# Side-chain recognition between a minibinder and a DUF3846 protein

The target is a DUF3846 domain-containing protein from Actinomycetes.

Target sequence: MKVIKLSTDGTVEQLTIDDEHKLTGLQQLVGGDVQSIALTEKVDLVMHEEAKFIRGHKANPVAGRLLRHFDIPLLPGDYIAGDTVLVGVDGPDWISVPDSTAGTIEFLGFQITQKDDA

Starting minibinder sequence: MAEEFARLFRRAAELLEKLPDNSPQVVPLRRQFERIAERMESGDPFSPIDFRILRALLHELESLAR

Modelled complex:
Amino acid sequence: MKVIKLSTDGTVEQLTIDDEHKLTGLQQLVGGDVQSIALTEKVDLVMHEEAKFIRGHKANPVAGRLLRHFDIPLLPGDYIAGDTVLVGVDGPDWISVPDSTAGTIEFLGFQITQKDDA
Amino acid sequence: MAEEFARLFRRAAELLEKLPDNSPQVVPLRRQFERIAERMESGDPFSPIDFRILRALLHELESLAR
């Protein structure tokens, strides 16, 4: 399953999660129990459910920019915290993130790296 | 959909009862299950997001239970 990780330092990485370990794969990327919000009908933004309660947590500027692009409302003063992951949606299932998602990220001015580019 | 969610939730609970409580592979799955259970206990209806979490959770639990 192809996903895009958005780190709090502004790094954007495309990487692959084992389809047999979707939940624990996402948990490892965000650092704990997962929660998500829908960015579109086909894309979820997955985050640590308790990210704001973690000592030293930081806002996620890339995730925040994406929410503004898609007009996703947040409560006043609220923000997306911690590392997050973009995942595709097919009804009740998580799937590979659509290729158009990378295009949107690049249109907004972010550079996407592959996990193995290093 | 609500009926299918409840069926999957019950099956996840049954699998968790059969798996070792302290297994490194089971602990994160049990913790995530407890987060879903807390939302259900608060009287909130399940969401499509919790359904996707539960489906992924069940897949890993069934794999461990084999």

All structures and binding outcomes described here are predictions, with no affinity measurements behind them.

## 1. Binder positions 32, 49 and 52

The mutant combining Gln32 to Asn, Ile49 to Val and Arg52 to Phe is a much poorer predicted binder than the starting design, which remains the parent sequence.

In the parent, Gln32 on helix 2 hydrogen-bonds to the target's Gln27 and Val34 backbone. On helix 3, Ile49 rests against target Ser36 and Ile37, while Arg52 forms a salt bridge with target Asp44 and lies along Val89, Pro92, Asp93 and Trp94. The mutant cannot be placed reliably, so its contacts are unknown. Shorter reach and lost charge are both plausible causes.

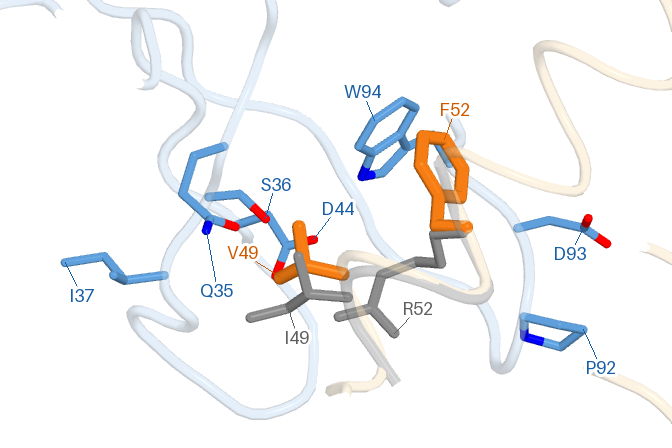
Arg52 to Phe and Ile49 to Val, overlaid on the parent's pose, with old side chains gray, new ones orange and target residues, including Ser36, Asp44 and Trp94, blue. These views use one predicted model apiece and draw its polar contacts as dashes; the text counts only contacts that most of the models share.

## 2. Binder positions 60 and 66

With Glu60 to Asp and Arg66 to Gln, the mutant scores above the parent sequence and replaces it.

Glu60 hydrogen-bonds to the target backbone at Leu23 and Thr24, and to the Thr24 side chain. Asp60 keeps these bonds and adds the backbone of target Lys22. These residues begin a helix, where exposed amides welcome a carboxylate, and the shorter acid may fit more snugly. Binder Ser63 also gains a bond to the backbone of target Glu20. Position 66 makes no lasting contact, so Asp60 is the likelier contributor, although it is not tested alone.

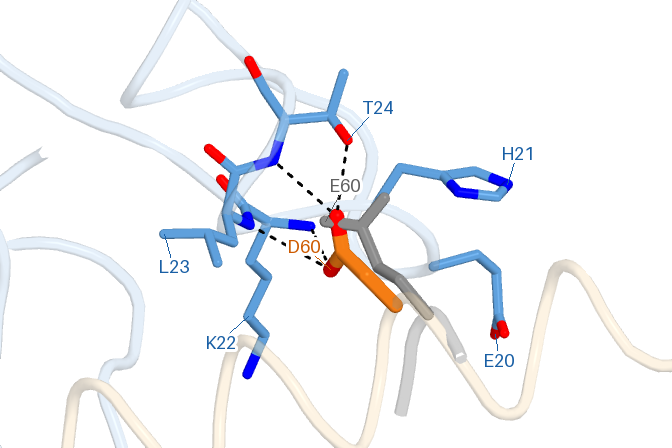
Glu60 to Asp beside target residues Glu20 through Thr24.

## 3. Binder positions 53 and 56

Ile53 to Leu together with Ala56 to Pro gives a far poorer predicted binder, and neither is kept.

Leu53 still meets target Val34 and Trp94 but loses Gln35, while Pro56 touches Trp94 as alanine did. Such modest differences hardly explain the drop. Proline lacks an amide hydrogen and may destabilize helix 3, though its effect cannot be separated from that of Leu53.

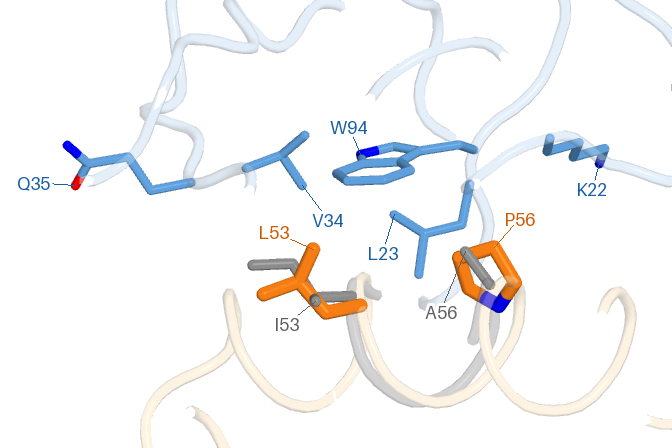
Ile53 to Leu and Ala56 to Pro near target Val34, Gln35 and Trp94.

## 4. Binder positions 28 and 59

The mutant carrying Pro28 to Leu and His59 to Lys scores below the parent sequence and is set aside.

Position 28 bonds to target Gln27 through its backbone, which leucine preserves. His59 lies against target Glu20, whereas Lys59 sits near target Lys22. Repulsion between the lysines may outweigh the new hydrogen bonds from binder Gln25 to target His21 and Thr24.

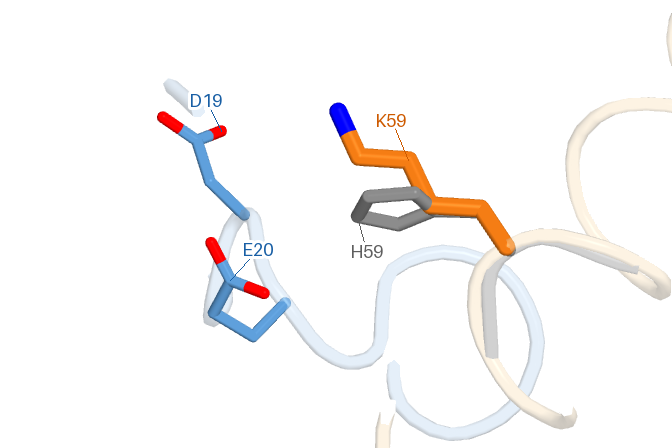
His59 to Lys with target Asp19 and Glu20.

## 5. Binder positions 52 and 64

Arg52 to Asn and Leu64 to Thr make a poorer predicted binder, so the parent sequence stands.

Asn52 hydrogen-bonds to the target backbone at Gly91 and Pro92 and still touches Trp94. Being short and neutral, it gives up the salt bridge to target Asp44 and the contacts with Val89 and Asp93. Thr64 only grazes target His21, against which leucine rested. Either loss could contribute.

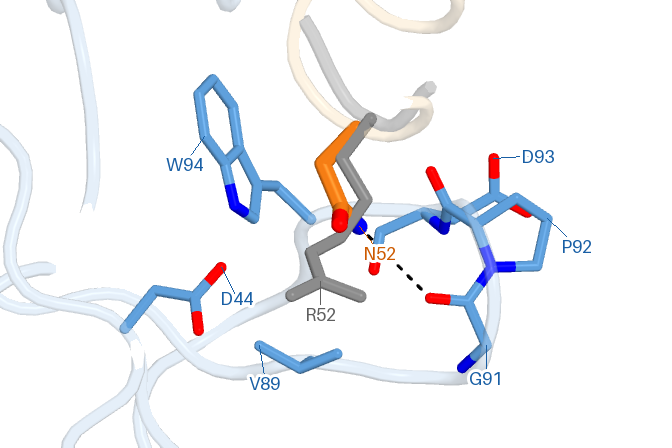
Arg52 to Asn among target Asp44, Gly91, Pro92 and Trp94.

## 6. Binder positions 35 and 51

After Arg35 to Ser and Phe51 to Trp, the mutant scores about level with the parent sequence, which is retained.

Arg35 touches target Asp33 and forms a salt bridge with Glu49; serine offers only a hydrogen bond to Glu49. Trp51 has less contact with target Pro92 than phenylalanine does. Neither original interaction appears essential.

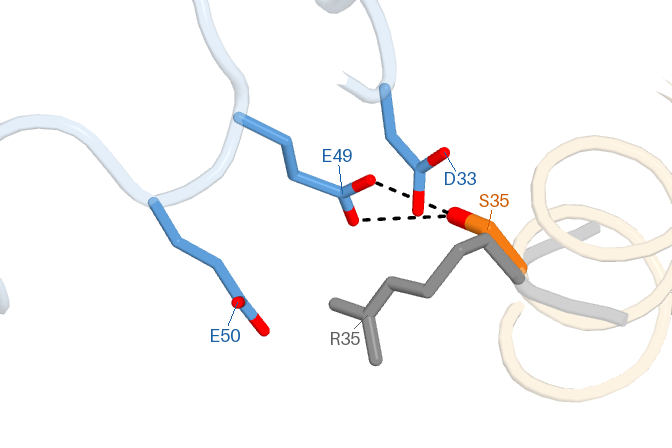
Arg35 to Ser facing target Asp33, Glu49 and Glu50.

## 7. Binder positions 41, 49 and 55

Glu41 to Ala, Ile49 to Gly and Arg55 to Met yield a better predicted binder, which becomes the parent sequence.

Ile49 lies across target Ser36, Ile37 and Ala38, whereas glycine merely brushes Ser36 and Asp44. Met55 stays against target Pro92 but lacks arginine's salt bridge to Asp93, and position 41 has no persistent partner. These losses do not explain the gain. Removing bulk might let helix 3 settle more comfortably, but no single substitution can be credited.

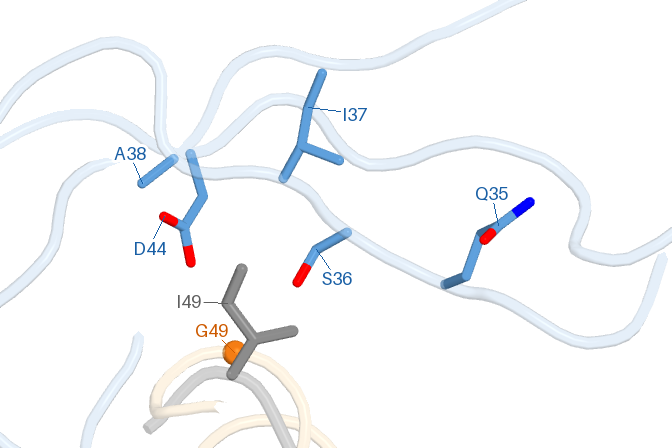
Ile49 to Gly near target Ser36, Ile37, Ala38 and Asp44.

## 8. Binder positions 32, 49 and 55

The mutant with Gln32 to Leu, Gly49 to Ser and Met55 to His scores far below the parent sequence and is dropped.

Leu32 still touches target Leu23, but its hydrocarbon side chain cannot reproduce glutamine's bonds to target Gln27 and the Val34 backbone. The bond from binder Pro28 to Gln27 also disappears. Ser49 adds hydrogen bonds to target Asp44 and the Ala38 backbone, and His55 stays on target Pro92, so the loss of Gln32 is the most plausible cause.

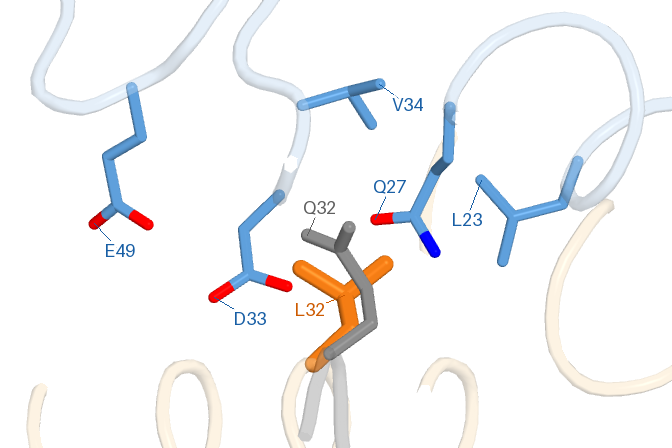
Gln32 to Leu with target Leu23, Gln27, Asp33 and Val34.

## 9. Binder positions 32, 57 and 60

Combining Gln32 to Phe, Leu57 to Ile and Asp60 to Phe produces a much poorer predicted binder, which is not carried forward.

Phe32 only skims target Val34 and Glu49. Ile57 and Phe60 both retain contact with target Leu23, but the hydrogen bonds of Gln32 and Asp60 are all gone. Aromatic bulk seems a poor exchange for polar groups matched to the target's backbone.

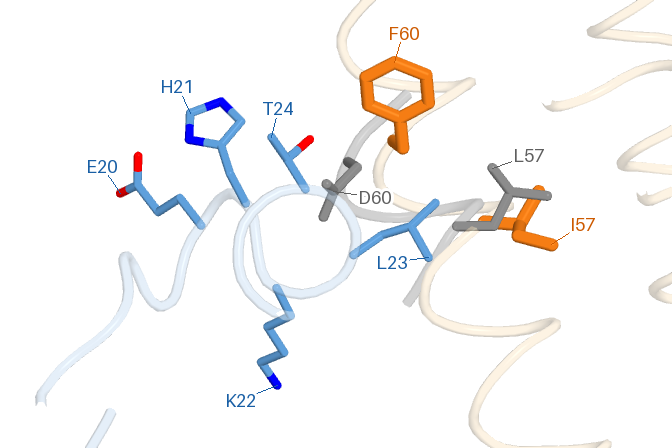
Asp60 to Phe and Leu57 to Ile beside target residues Glu20 through Thr24.

## 10. Binder positions 55 and 63

Met55 to Phe with Ser63 to Tyr leaves predicted binding essentially unchanged, and the parent sequence stays.

Phe55 extends from target Pro92 onto Asp93. Tyr63 trades serine's bond to the target's Glu20 backbone for packing against Glu20 and His21, while binder Leu64 loses His21. Gains and losses may cancel.

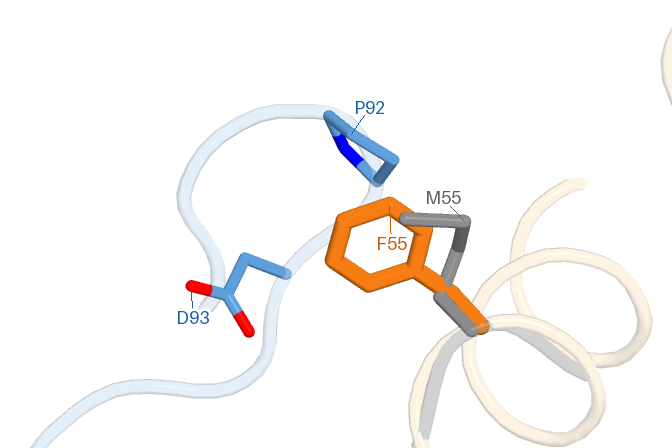
Met55 to Phe next to target Pro92 and Asp93.

## 11. Binder positions 6, 33 and 51

The mutant bearing Ala6 to Glu, Phe33 to His and Phe51 to Ile scores on a par with the parent sequence and is not adopted.

Positions 6 and 33 do not consistently engage the target. Ile51 rests on target Pro92 as phenylalanine did, suggesting that this contact needs no aromatic ring.

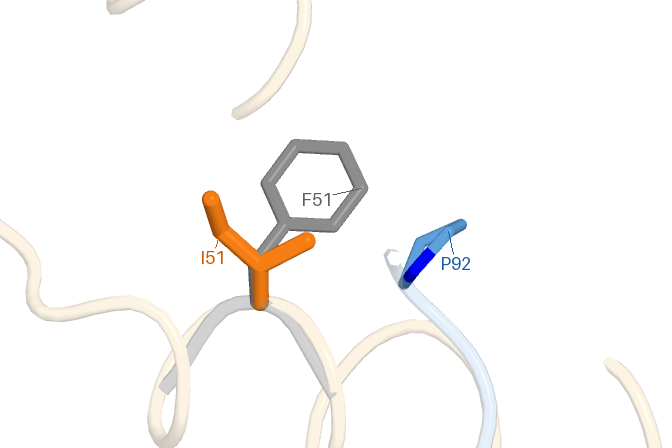
Phe51 to Ile beside target Pro92.

## 12. Binder positions 21, 50 and 55

Asp21 to Pro, Asp50 to Arg and Met55 to Asn give a comparable predicted binder, leaving the parent sequence in place.

Positions 21 and 50 lack stable target contacts before and after. Asn55 replaces methionine's packing with hydrogen bonds to the target's Pro92 backbone and Asp93. Such bonds may only repay the cost of taking polar groups out of water. Binder Arg35 shifts its salt bridge from target Glu49 to Asp33, and binder Arg39 takes up Glu49.

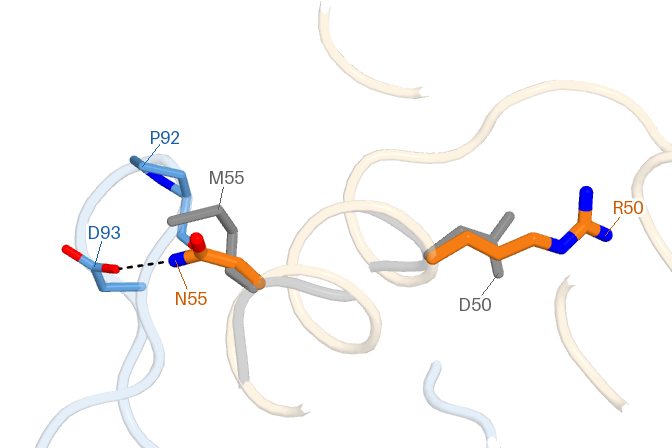
Met55 to Asn and Asp50 to Arg, with target Pro92 and Asp93.

## 13. Binder positions 57 and 59

With Leu57 to Phe and His59 to Tyr, the mutant scores far below the parent sequence and is discarded.

Phe57 remains on target Leu23, and Tyr59 hydrogen-bonds to target Asp93, which histidine scarcely reached. Although other contacts appear, binder Gln32, Phe51 and Ser63 lose their holds on target Leu23, Pro92 and Glu20, respectively. This scattered pattern suggests that one or both larger rings shift the binder's seating.

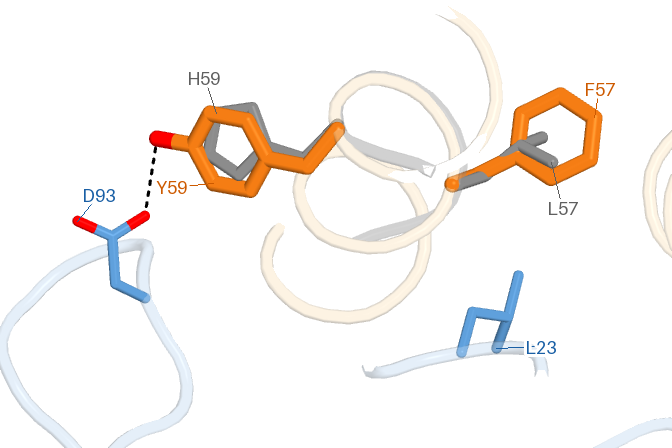
His59 to Tyr and Leu57 to Phe with target Leu23 and Asp93.

## 14. Binder positions 27 and 35

Val27 to Ile and Arg35 to Ser make no clear difference to predicted binding, and neither is retained.

Position 27 has no regular target partner. In this parent, Arg35 forms salt bridges with target Glu49 and Glu50, which serine replaces with a hydrogen bond to Glu49. The charge again seems dispensable, perhaps because water screens these ion pairs.

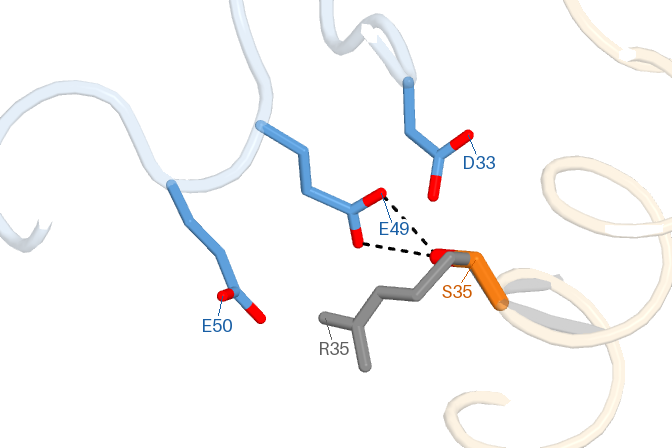
Arg35 to Ser near target Asp33, Glu49 and Glu50.

## 15. Binder positions 18 and 55

The mutant pairing Lys18 to Arg with Met55 to Asn scores about the same as the parent sequence, which is kept.

Position 18 stays out of the interface. Asn55 bonds to the backbone of target Pro92, in place of methionine's packing on that residue. Polar and nonpolar contacts appear to serve similarly here.

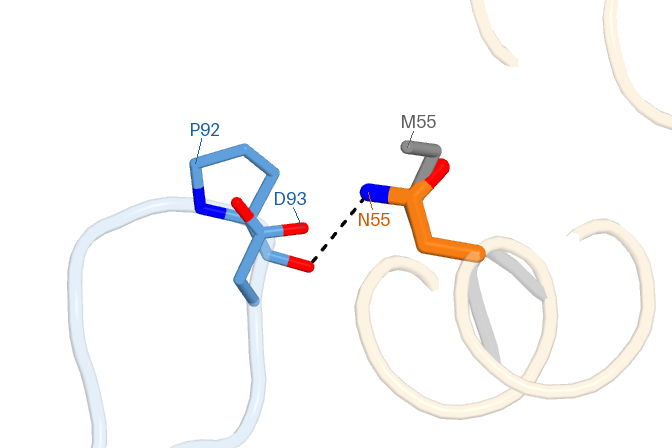
Met55 to Asn beside target Pro92 and Asp93.

## 16. Binder positions 49 and 60

Gly49 to Ser plus Asp60 to Tyr is a far poorer predicted binder, and the parent sequence is unchanged.

Ser49 settles against target Ser36 and Ile37. Tyr60 touches target His21 and Thr24 but makes none of aspartate's hydrogen bonds, and binder Ser63 and Leu64 lose their neighboring contacts. The missing carboxylate is the likely cause, although a cost from Ser49 cannot be excluded.

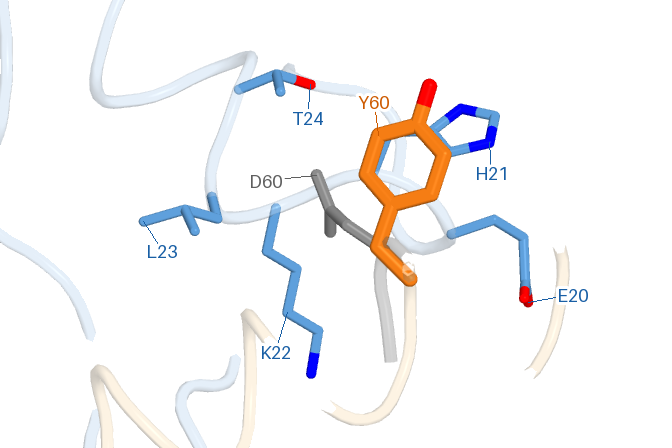
Asp60 to Tyr beside target residues Glu20 through Thr24.

## 17. Binder positions 2 and 17

Ala2 to Arg and Glu17 to Ala leave the mutant roughly level with the parent sequence, and are not kept.

Both sit on helix 1 without sustained target contact, which fits the apparent indifference to their charge.

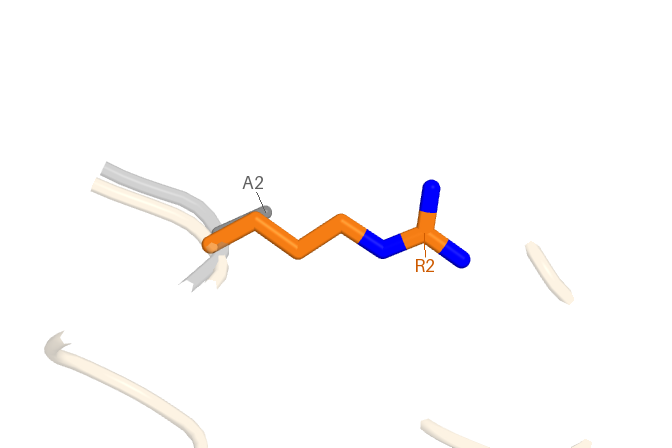
Ala2 to Arg, with no target residue near enough to draw.

## 18. Binder positions 53, 57 and 63

Ile53 to Met, Leu57 to Phe and Ser63 to Gly together score far below the parent sequence, which stands.

Met53 keeps target Trp94 but loses Val34 and Gln35, and Gly63 forfeits the bond to the target's Glu20 backbone. Phe57 still meets target Leu23, while binder Gln32 loses that residue, as in mutant 13. Crowding by the ring is a possible common cause, but any of these substitutions could contribute.

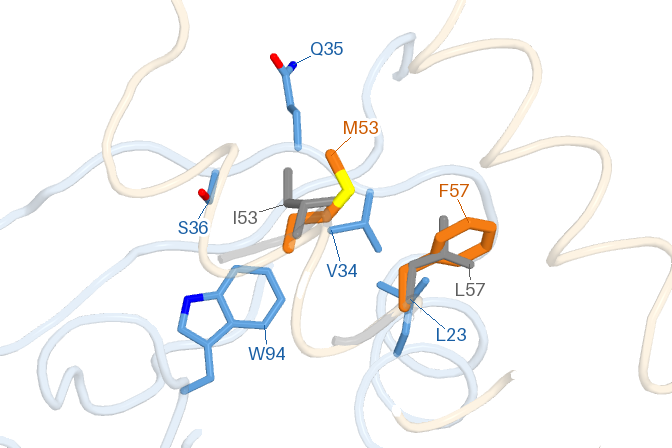
Ile53 to Met and Leu57 to Phe near target Leu23, Val34, Gln35 and Trp94.

## 19. Binder positions 39, 60 and 64

The mutant with Arg39 to Leu, Asp60 to Phe and Leu64 to Lys is a much poorer predicted binder than the parent sequence.

Leu39 gives up only a glancing contact with target Glu49. Phe60 touches target His21 but lacks aspartate's hydrogen bonds, Lys64 leaves His21, and binder Ser63 releases target Glu20. As with the other aromatic replacements of Asp60, loss of this polar network probably accounts for much of the decline.

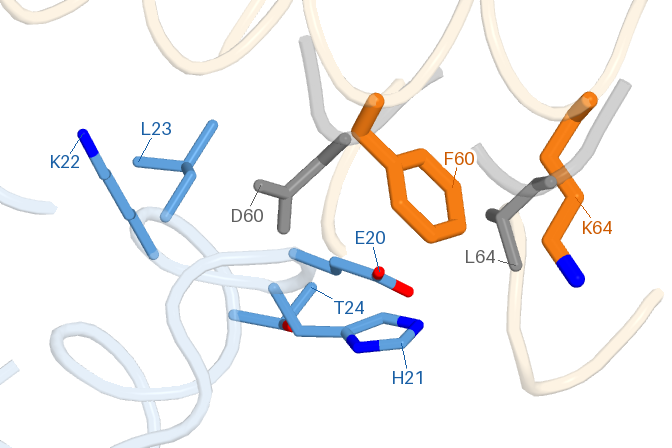
Asp60 to Phe and Leu64 to Lys beside target residues Glu20 through Thr24.

## The resulting design and the target's preferences

Mutant 7 is the best design overall. It carries Glu41 to Ala, Ile49 to Gly, Arg55 to Met, Glu60 to Asp and Arg66 to Gln, scores far above the starting design, and has a confidently predicted interface.

Final sequence: MAEEFARLFRRAAELLEKLPDNSPQVVPLRRQFERIAERMASGDPFSPGDFRILMALLHDLESLAQ

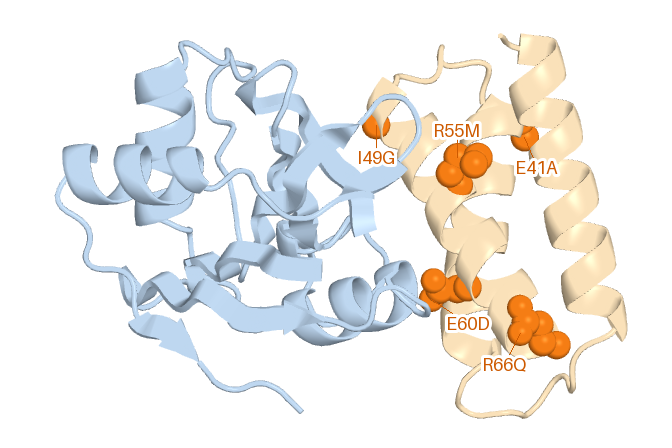
The whole final complex, with the target pale blue, the binder pale orange and side chains that differ from the start as orange spheres.

The predictions favor polar anchors of the right length and chemistry, with the caution that every mutant changes several positions. Binder position 60 suits a carboxylate, apparently aspartate, capping the target helix at Lys22 to Thr24. Position 32 suits glutamine, whose amide links target Gln27 and the Val34 backbone. Position 52 suits arginine, which pairs with target Asp44 while lying along Pro92 and Trp94.

Around these anchors, the models prefer aliphatic side chains of modest size: Ile53 against target Val34 and Trp94, Ala56 against target Trp94, Leu57 against target Leu23, and Leu64 against target His21. Glycine at binder position 49 accompanies an improvement despite making little contact. Binder positions 35, 51 and 55 tolerate varied chemistry, and the helix 1 substitutions tried appear neutral.

The predictions argue against hydrophobic replacements for binder Gln32 or Asp60, removal of the charge at position 52, proline within helix 3, phenylalanine at position 57, and a lysine at position 59 near target Lys22.